Editing an antibody Fv against mitochondrial glutaredoxin-2

The target was mitochondrial glutaredoxin-2: MGGNQSMEKARKDVIMNSQAAQFVQDKVKDNCVTVFSKSSCPYCKIAKRCLDDVGAKYESVELSDREDMSDIQDVLQAMTGERTVPQVFINGSCIGGGATTKMLHQEGRLRNLVQECGGIRQDGE

The starting antibody Fv was: VH: EVQLVESGGGLVQPGRSLRLSCTASGFTYFNPIMDWVRQAPGKGLEWVAEIISTRSFRHTEYAESVKGRFTISRDDSKSIVYLQMNSLRTEDTALYYCTRPFYEVTLTGVIITSEVWGKGTTVTVSS VL: DIQMTQSPSSVSASVGDRVTITCRASQSIGSNINWYQQKPGKAPKLLIYKASNLLSGVPSRFSGSGSGTDFTLTISSLQPEDFASYFCQQRYAGPRTFGGGTKVEME

The predicted pose of the binder on its target:
């Protein structure tokens, strides 16, 4: 019992000390809104449409065709518990994937969350 | 079937505190949004507070009339939502409902088809 | 905060009457308005979401319309069970503000 938990913690620690982990953490830290996405992902398109609807400035990290795609997804798994895309980060926190983003948009909360970290595009941008 | 049961109401003096609880019973849904709504005797409905929580995310909102005095929180492991009410005033006198508001998850047409309200718990703030 | 001005505050009506209730938002809320029915001693019940979408199980005599700032709930032919109070609520932004309510009473 303790041995399996120790090995899983050690594996997670290795992942979170990687170059991919530094890249992910920097993107999330440096942007109000970051979307980790793949090119043929319907839920990614839905998340981006919701963000577009509220006028969000977002950094899109496209994983398709990256040599480090699997490493980045391992980092996302370690950080959020999910390996799949999309993963939407606002103000340093993962709010979820496409379904959660749409729910927050339908409930009038997505714009507020983006606005709190200054992520709404100004007119003329 | 999910039911919401509020508790913790009572008679208190102004300036005192109460903590309300909202407990889900029956089959449990994942439900990222929970609200508190109150109704003063003979008056209309007033939205009080909302918590949004997912696995890695938590956000709260408050009515201006309670901001700084009330705190909404959630213990997902116990399916309980709390409303901590500090510095109570006579105008806080009301029946307090917890509610799971209706929302639609539209990806594949998954819809939560019912909004759920408790029966409410009464808070009376009087000298 | 977005203010919701609901009118009338009360209406006297008979079974079979057409009843119209309006809400005006202090700023555009798109279609982000819900309509609730509340009977005495009971919790509110959602009838309509997103201005015009009837919840499953709500009778078709209820309808909602409007967008932007002006919204209407209509009961096309009032039934005995429709005597109740009605509330609009915006869910567009900030606090989920309710209108002041409309009591529909038997004439």
């Amino acid at each position: 019992m303790g041995g399996n938990q120790s090995m899983e913690k050690a594996r997670k620690d290795v992942i979170m000390n990687s170059q991919a982990a530094q890249f992910v953490q920097d993107k999330v830290k440096d942007n109000c809104v970051t979307v980790f996405s793949k090119s043929s992902c319907p839920y990614c398109k839905i998340a981006k449409r919701c963000l577009d609807d509220v006028g969000a400035k977002y950094e899109s990290v496209e994983l398709s065709d990256r040599e480090d795609m699997s490493d980045i997804q391992d980092v996302l798994q370690a950080m959020t518990g999910e390996r799949t895309v999309p993963q939407v980060f606002i103000n340093g926190s993962c709010i979820g994937g496409g379904a959660t983003t749409k729910m927050l948009h339908q409930e009038g909360r997505l714009r507020n969350l983006v606005q709190e970290c200054g992520g709404i595009r100004q007119d003329g941008e | 079937e999910v039911q919401l049961v509020e508790s913790g109401g009572g008679l208190v003096q102004p300036g005192r505190s109460l903590r309300l609880s909202c407990t889900a019973s029956g089959f449990t849904y994942f439900n990222p949004i929970m609200d508190w709504v109150r109704q003063a005797p003979g008056k209309g409905l007033e939205w009080v507070a909302e918590i949004i929580s997912t696995r890695s995310f938590r956000h709260t909102e408050y009515a201006e009339s309670v901001k700084g005095r009330f705190t909404i929180s959630r213990d997902d492991s116990k399916s309980i939502v709390y409303l901590q009410m500090n510095s109570l005033r006579t105008e806080d006198t009301a029946l307090y409902y917890c509610t799971r508001p209706f929302y639609e998850v539209t990806l594949t047409g998954v819809i939560i088809t019912s909004e759920v309200w408790g029966k409410g718990t009464t808070v009376t703030v009087s000298s | 905060d977005i203010q919701m001005t609901q009118s009338p505050s009360s209406v006297s009506a008979s079974v079979g009457d057409r009843v119209t209730i309006t809400c005006r938002a202090s700023q555009s809320i798109g279609s982000n308005i819900n309509w609730y029915q509340q009977k005495p001693g009971k919790a509110p019940k959602l009838l309509i979401y997103k201005a015009s979408n009837l919840l499953s199980g709500v009778p078709s005599r209820f309808s909602g319309s409007g967008s932007g700032t002006d919204f209407t709930l209509t009961i096309s032919s009032l039934q005995p069970e429709d005597f109740a109070s009605y509330f609009c609520q915006q869910r567009y932004a900030g606090p989920r503000t309710f209108g002041g309510g409309t009591k529909v009473e038997m004439e």

Numbering is sequential along each chain and follows no antibody scheme. Binder residues are labelled heavy or light, and all others belong to the target. Every structure and effect on binding here is a computed estimate, presumably reasonable but never measured.

The site centred on the target's mostly helical stretch from Lys102 to Leu113. Heavy Pro32, Ile33, Ile52, Phe57, His59 and Tyr103 covered the nonpolar side chains of target Met103, Leu104 and Leu113. Target Arg109 formed salt bridges with heavy Glu50 and Glu61, and target Glu107 paired with light Arg91.

Trial 1, light Gly94Glu in CDR-L3, was expected to reduce affinity sharply. The glycine backbone had hydrogen-bonded to target Arg109, whereas the variant could not be placed reliably. A nearby arginine might seem to invite glutamate, but the long, charged side chain presumably did not fit here.

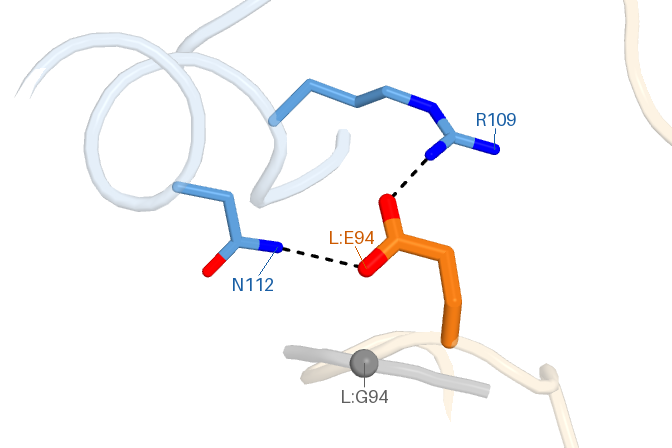
Light Gly94Glu beside target Arg109 and Asn112, with the old side chain gray, the new one orange and target residues blue. Here and below, any dashes link polar atoms that lie close in one sampled model; the text follows the consensus of the predictions, so the two can differ.

In trial 2, heavy Ile52Asp in CDR-H2 brought a large drop in predicted affinity. Isoleucine had rested against target Leu104 and Arg109, and no dependable arrangement emerged with aspartate. The edit probably removed a nonpolar contact and put a charge where water could not easily reach it.

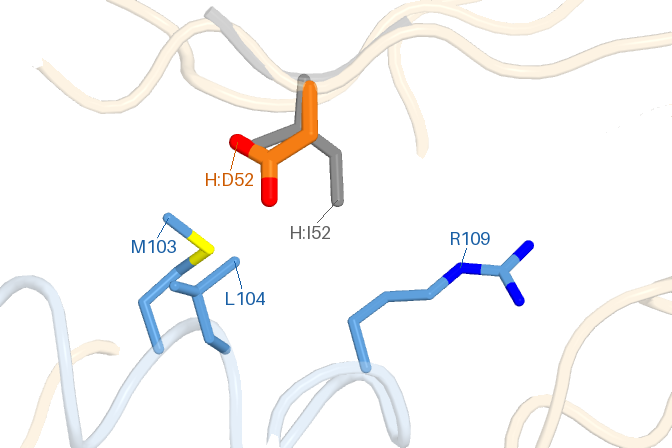
Heavy Ile52Asp, overlaid on the parent's pose, with target Met103, Leu104 and Arg109.

Trial 3 made heavy Leu107Gly in CDR-H3, which was expected to enhance affinity. Leucine had leaned on target Tyr43 and Ile46, while glycine only grazed Pro42 and Tyr43. Elsewhere, heavy Ile33 reached target Leu104, heavy Tyr103 hydrogen-bonded to target Glu107, and the heavy Thr106 backbone bonded to target Tyr43. Removing a side chain may have let the loop settle more closely. This design became the parent, the running best on which edits were made.

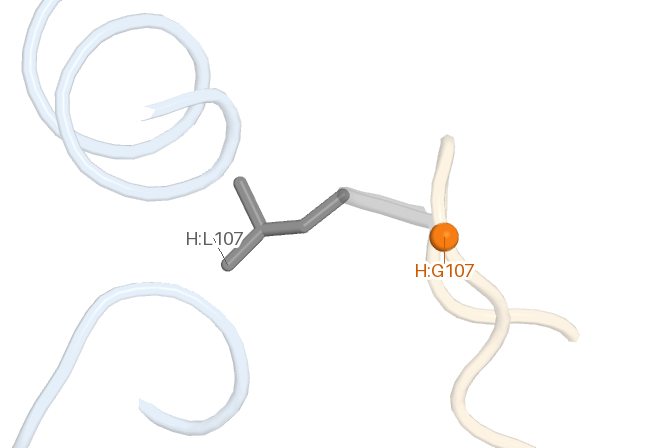
Heavy Leu107Gly, with the old binder overlaid on the new pose.

Trial 4 combined heavy Tyr103Asn, heavy Thr106Val and light Asn32Arg, and predicted affinity fell steeply. Heavy Asn103 kept the hydrogen bond to target Glu107 but lost the ring's contact with Met103 and Glu107. The backbone bond at heavy 106 moved from target Tyr43 to Lys102. Light position 32, previously unengaged, gained a salt bridge to target Glu107 and a bond to the Gln106 backbone. Losing the ring may have outweighed these polar gains, although no edit was tested alone.

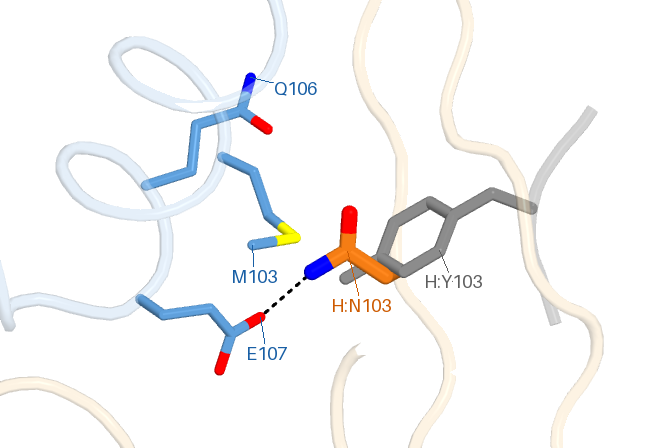
Heavy Tyr103Asn, with the old binder overlaid on the new pose, near target Met103, Gln106 and Glu107.

Heavy Arg55Tyr, heavy Ser56Gly and light Arg96Trp, together in trial 5, were expected to reduce affinity greatly. Tyrosine met target Thr80 and Gly81 more fully than arginine had, but glycine gave up serine's bond to the Cys94 backbone. Tryptophan lay against target Gly108, Arg109 and Asn112, without the old salt bridge and hydrogen bond to Glu107. Light Gly94 also lost its bond to target Arg109. These losses plausibly outweighed gains such as a salt bridge from heavy Asp35 to target Arg109.

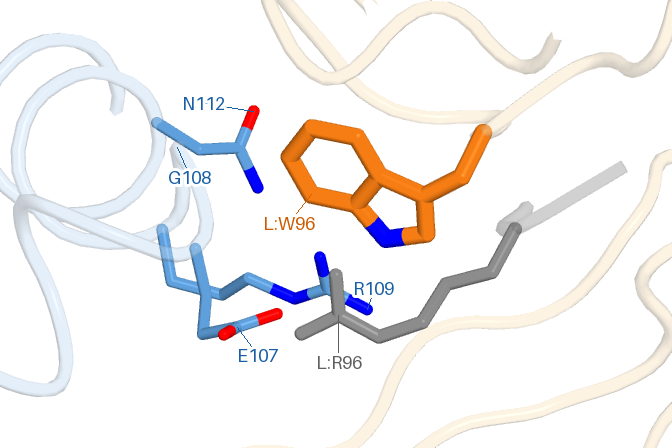
Light Arg96Trp with target Glu107, Gly108, Arg109 and Asn112.

Trial 6 paired heavy Ser56Asn with heavy Gly109Glu and was expected to enhance affinity. Asparagine traded the bond to target Cys94 for contact with Thr80 and a bond to its backbone. Glutamate only brushed target Tyr43 and Lys102. Backbone bonding to Tyr43 passed from heavy 106 and 109 to heavy Gly107, and heavy Thr108 met target Ile46. Either loop could have supplied the benefit, and both edits were carried forward.

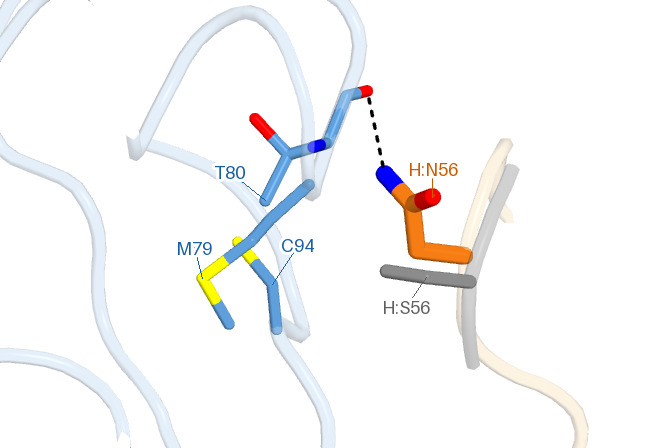
Heavy Ser56Asn with target Met79, Thr80 and Cys94.

In trial 7, heavy His59Trp and heavy Glu109Met left predicted affinity about the same. Tryptophan kept histidine's contact with target Leu113, reached Arg109 and hydrogen-bonded to Glu116. Methionine found no steady partner, and heavy Pro32 lost touch with target Met103. Gains and losses may have cancelled, and the parent was kept.

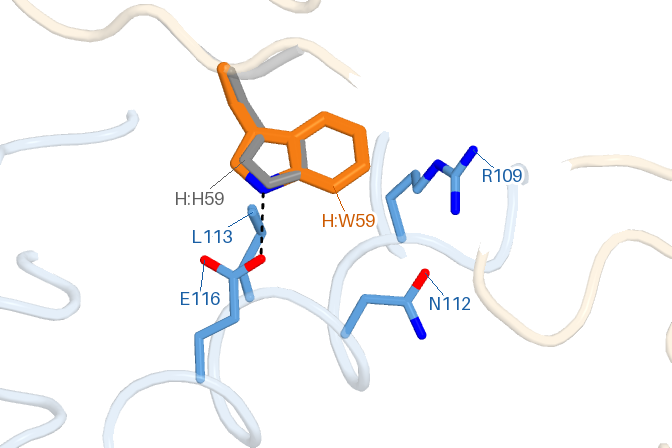
Heavy His59Trp with target Arg109, Asn112, Leu113 and Glu116.

Trial 8, light Tyr92Trp with light Ala93Asn, was expected to leave affinity essentially unchanged. Tryptophan still lay against target Arg111 but lacked tyrosine's hydrogen bond. Asparagine bonded to target Asn112, where alanine had only skimmed Gly108 and Arg109. This looked like an even exchange, and neither edit was retained.

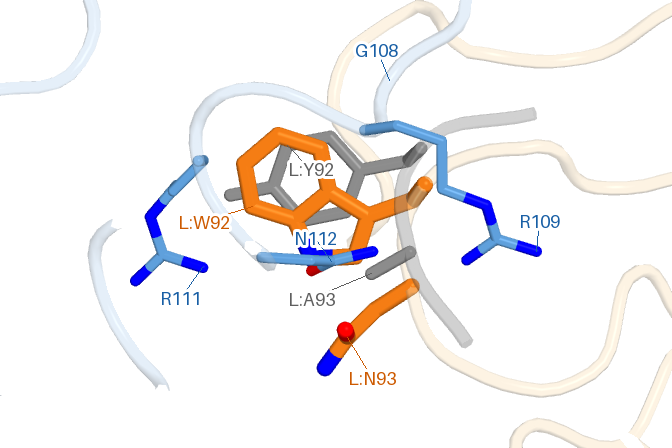
Light Tyr92Trp and Ala93Asn with target Gly108, Arg109, Arg111 and Asn112.

Trial 9 introduced heavy Phe30Met, heavy Ile33Arg and light Lys50Thr, at a large cost in predicted affinity. In the parent, the phenylalanine touched target Thr100 and Met103, the isoleucine Leu104 and Glu107, and the lysine Gln106. The variant's placement was too uncertain to read contacts from. Arginine beside nonpolar Leu104 was a plausible cause, but it was not isolated.

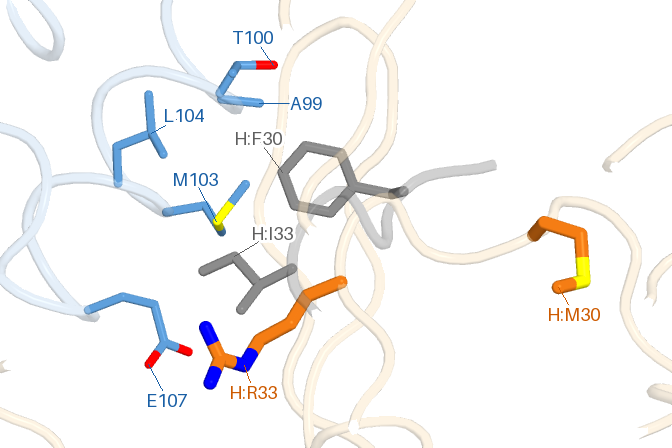
Heavy Ile33Arg and Phe30Met with target Ala99, Thr100, Met103, Leu104 and Glu107.

Heavy Ile33Leu, heavy His59Ala and light Arg96Gly made up trial 10 and were expected to reduce affinity severely. The isoleucine had contacted target Leu104 and Glu107, the histidine Leu113, and the arginine Arg109 and the Glu107 backbone. No trustworthy complex resulted. Trimming two side chains while reshaping another probably removed too much support from the centre of the site.

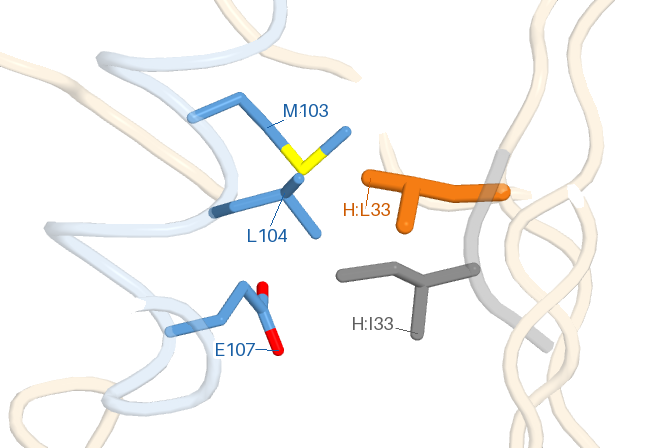
Heavy Ile33Leu with target Met103, Leu104 and Glu107.

With heavy Ile52Gln in trial 11, predicted affinity dropped far below the parent's. Isoleucine's contacts with target Leu104 and Arg109 gave way to an unresolved binding mode. Because neutral glutamine fared poorly, as aspartate had, charge alone seemed an insufficient explanation. The position more likely needed isoleucine's nonpolar surface or branched shape.

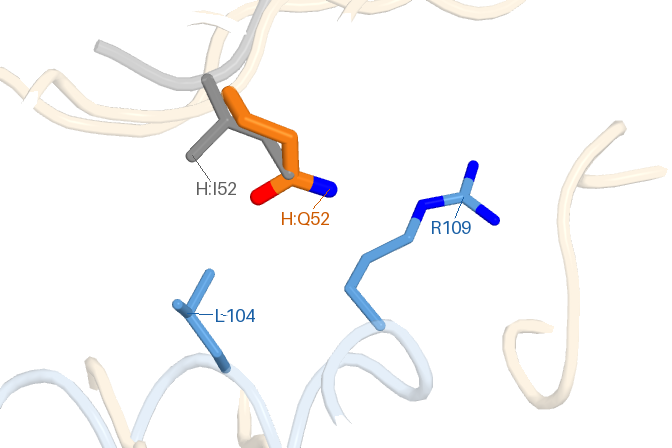
Heavy Ile52Gln, overlaid on the parent's pose, with target Leu104 and Arg109.

Trial 12 joined heavy Asn31Ser, light Asn32Tyr and light Gly94Pro, a set expected to enhance affinity. At light 32 in CDR-L1, asparagine had scarcely reached target Gln106, whereas tyrosine lay against His105 and Gly108 and hydrogen-bonded to His105. Proline exchanged glycine's backbone bond to target Arg109 for contact with Asn112, and serine added a faint touch on Met103. Heavy Asp35 gained a salt bridge to target Arg109, and heavy Ile52 reached target Leu113. Against this, light Lys50 left target Gln106, light Arg96 lost its bond to target Glu107, and heavy Glu115 came near that same acid. The tyrosine was an appealing explanation, but the credit could not be divided. All three edits entered the parent.

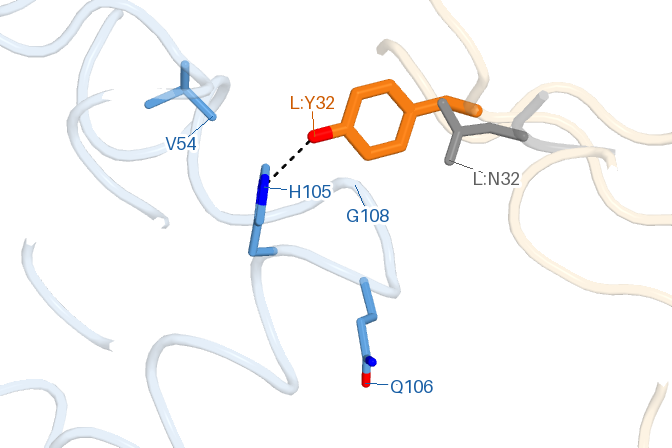
Light Asn32Tyr with target Val54, His105, Gln106 and Gly108.

Trial 13, heavy Thr54Arg in CDR-H2, was expected to reduce affinity sharply. Threonine had hydrogen-bonded to the backbone of target Ile95, in a strand, and the variant found no convincing position. Such a close approach presumably left little room for a long, charged side chain.

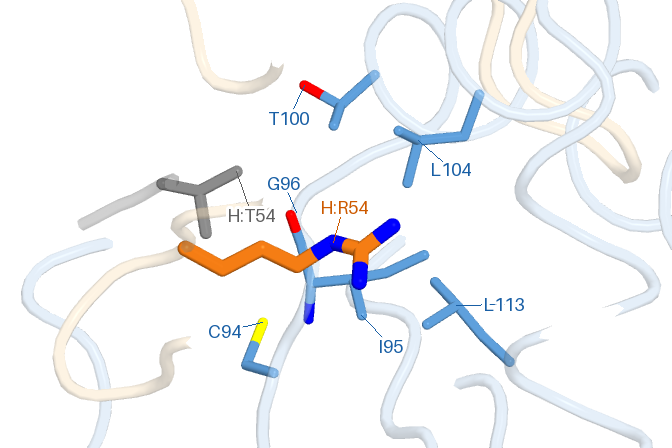
Heavy Thr54Arg, overlaid on the parent's pose, with target Cys94, Ile95, Gly96, Thr100, Leu104 and Leu113.

In trial 14, heavy Arg55Ser, heavy Asn56Phe and light Arg96Met lowered predicted affinity. Serine lost arginine's salt bridge to target Glu82 and its bond to the Gly81 backbone. Phenylalanine touched target Met79 and Thr80 but could not replace asparagine's hydrogen bond. Methionine stayed against target Arg109 and removed a like-charge pairing, yet gave up a bond to the Gly108 backbone. Heavy Asp35 and Thr54 also lost their polar links, and new backbone bonds from light Arg91 and Tyr92 apparently did not compensate.

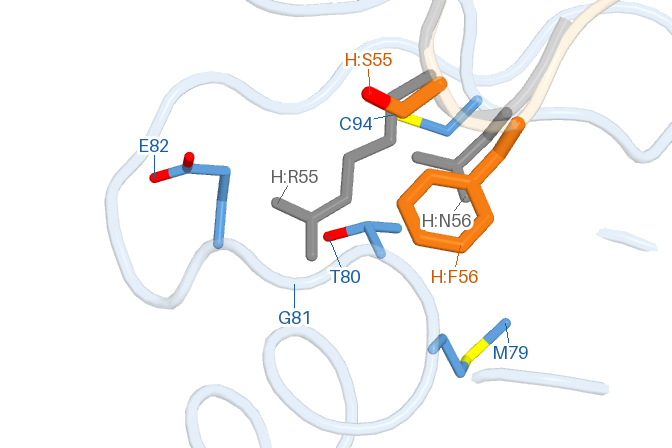
Heavy Asn56Phe and Arg55Ser with target Met79, Thr80, Gly81, Glu82 and Cys94.

Trial 15 made heavy Pro101His in CDR-H3, with no appreciable change expected in affinity. Histidine kept proline's contact with target Glu107 and added a hydrogen bond. Heavy Ser31 also bonded to that glutamate, and heavy Glu115 no longer sat close to it. These favorable-looking contacts did not explain the flat result, and the parent stood.

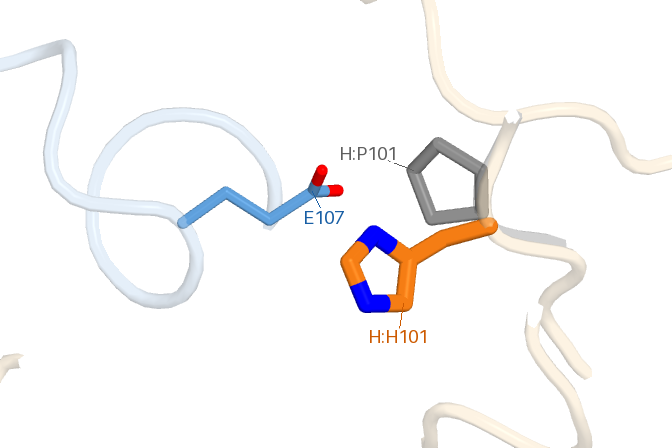
Heavy Pro101His with target Glu107.

The best design was the one from trial 12, carrying heavy Asn31Ser, Ser56Asn, Leu107Gly and Gly109Glu with light Asn32Tyr and Gly94Pro. Its interface was modelled with confidence, and its predicted affinity was far above that of the start.

Its sequence was: VH: EVQLVESGGGLVQPGRSLRLSCTASGFTYFSPIMDWVRQAPGKGLEWVAEIISTRNFRHTEYAESVKGRFTISRDDSKSIVYLQMNSLRTEDTALYYCTRPFYEVTGTEVIITSEVWGKGTTVTVSS VL: DIQMTQSPSSVSASVGDRVTITCRASQSIGSYINWYQQKPGKAPKLLIYKASNLLSGVPSRFSGSGSGTDFTLTISSLQPEDFASYFCQQRYAPPRTFGGGTKVEME

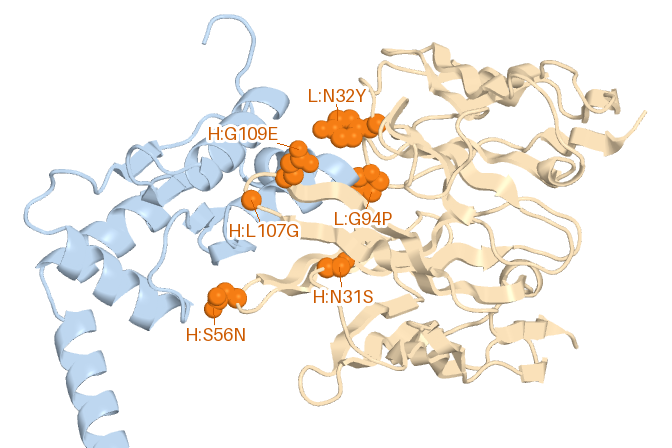
The whole final complex, with the target pale blue, the binder pale orange and side chains that differ from the start as orange spheres.

The predictions favored a binder that covered target Met103, Leu104 and Leu113 with nonpolar or aromatic side chains, supplied by heavy Phe30, Ile33, Ile52, Phe57, His59 and Tyr103. The evidence was clearest for heavy Ile52. Around this patch they favored complementary charges: heavy Asp35 and Glu50 for target Arg109, light Arg91 for target Glu107, and heavy Arg55 for target Glu82. Short polar side chains at heavy 54 and 56 suited the target's exposed backbone, and glycine was preferred to leucine at heavy 107. Heavy Asn56, light Tyr32 and light Pro94 were supported only as parts of combined edits.

The predictions argued against aspartate or glutamine at heavy 52, arginine at heavy 54 and glutamate at light 94. Every set that replaced heavy Ile33, heavy Arg55, heavy Tyr103 or light Arg96 also lost ground, so those residues seemed safest to keep, though none was tested alone. Variants with larger rings at heavy 59, heavy 101 or light 92 brought no predicted gain.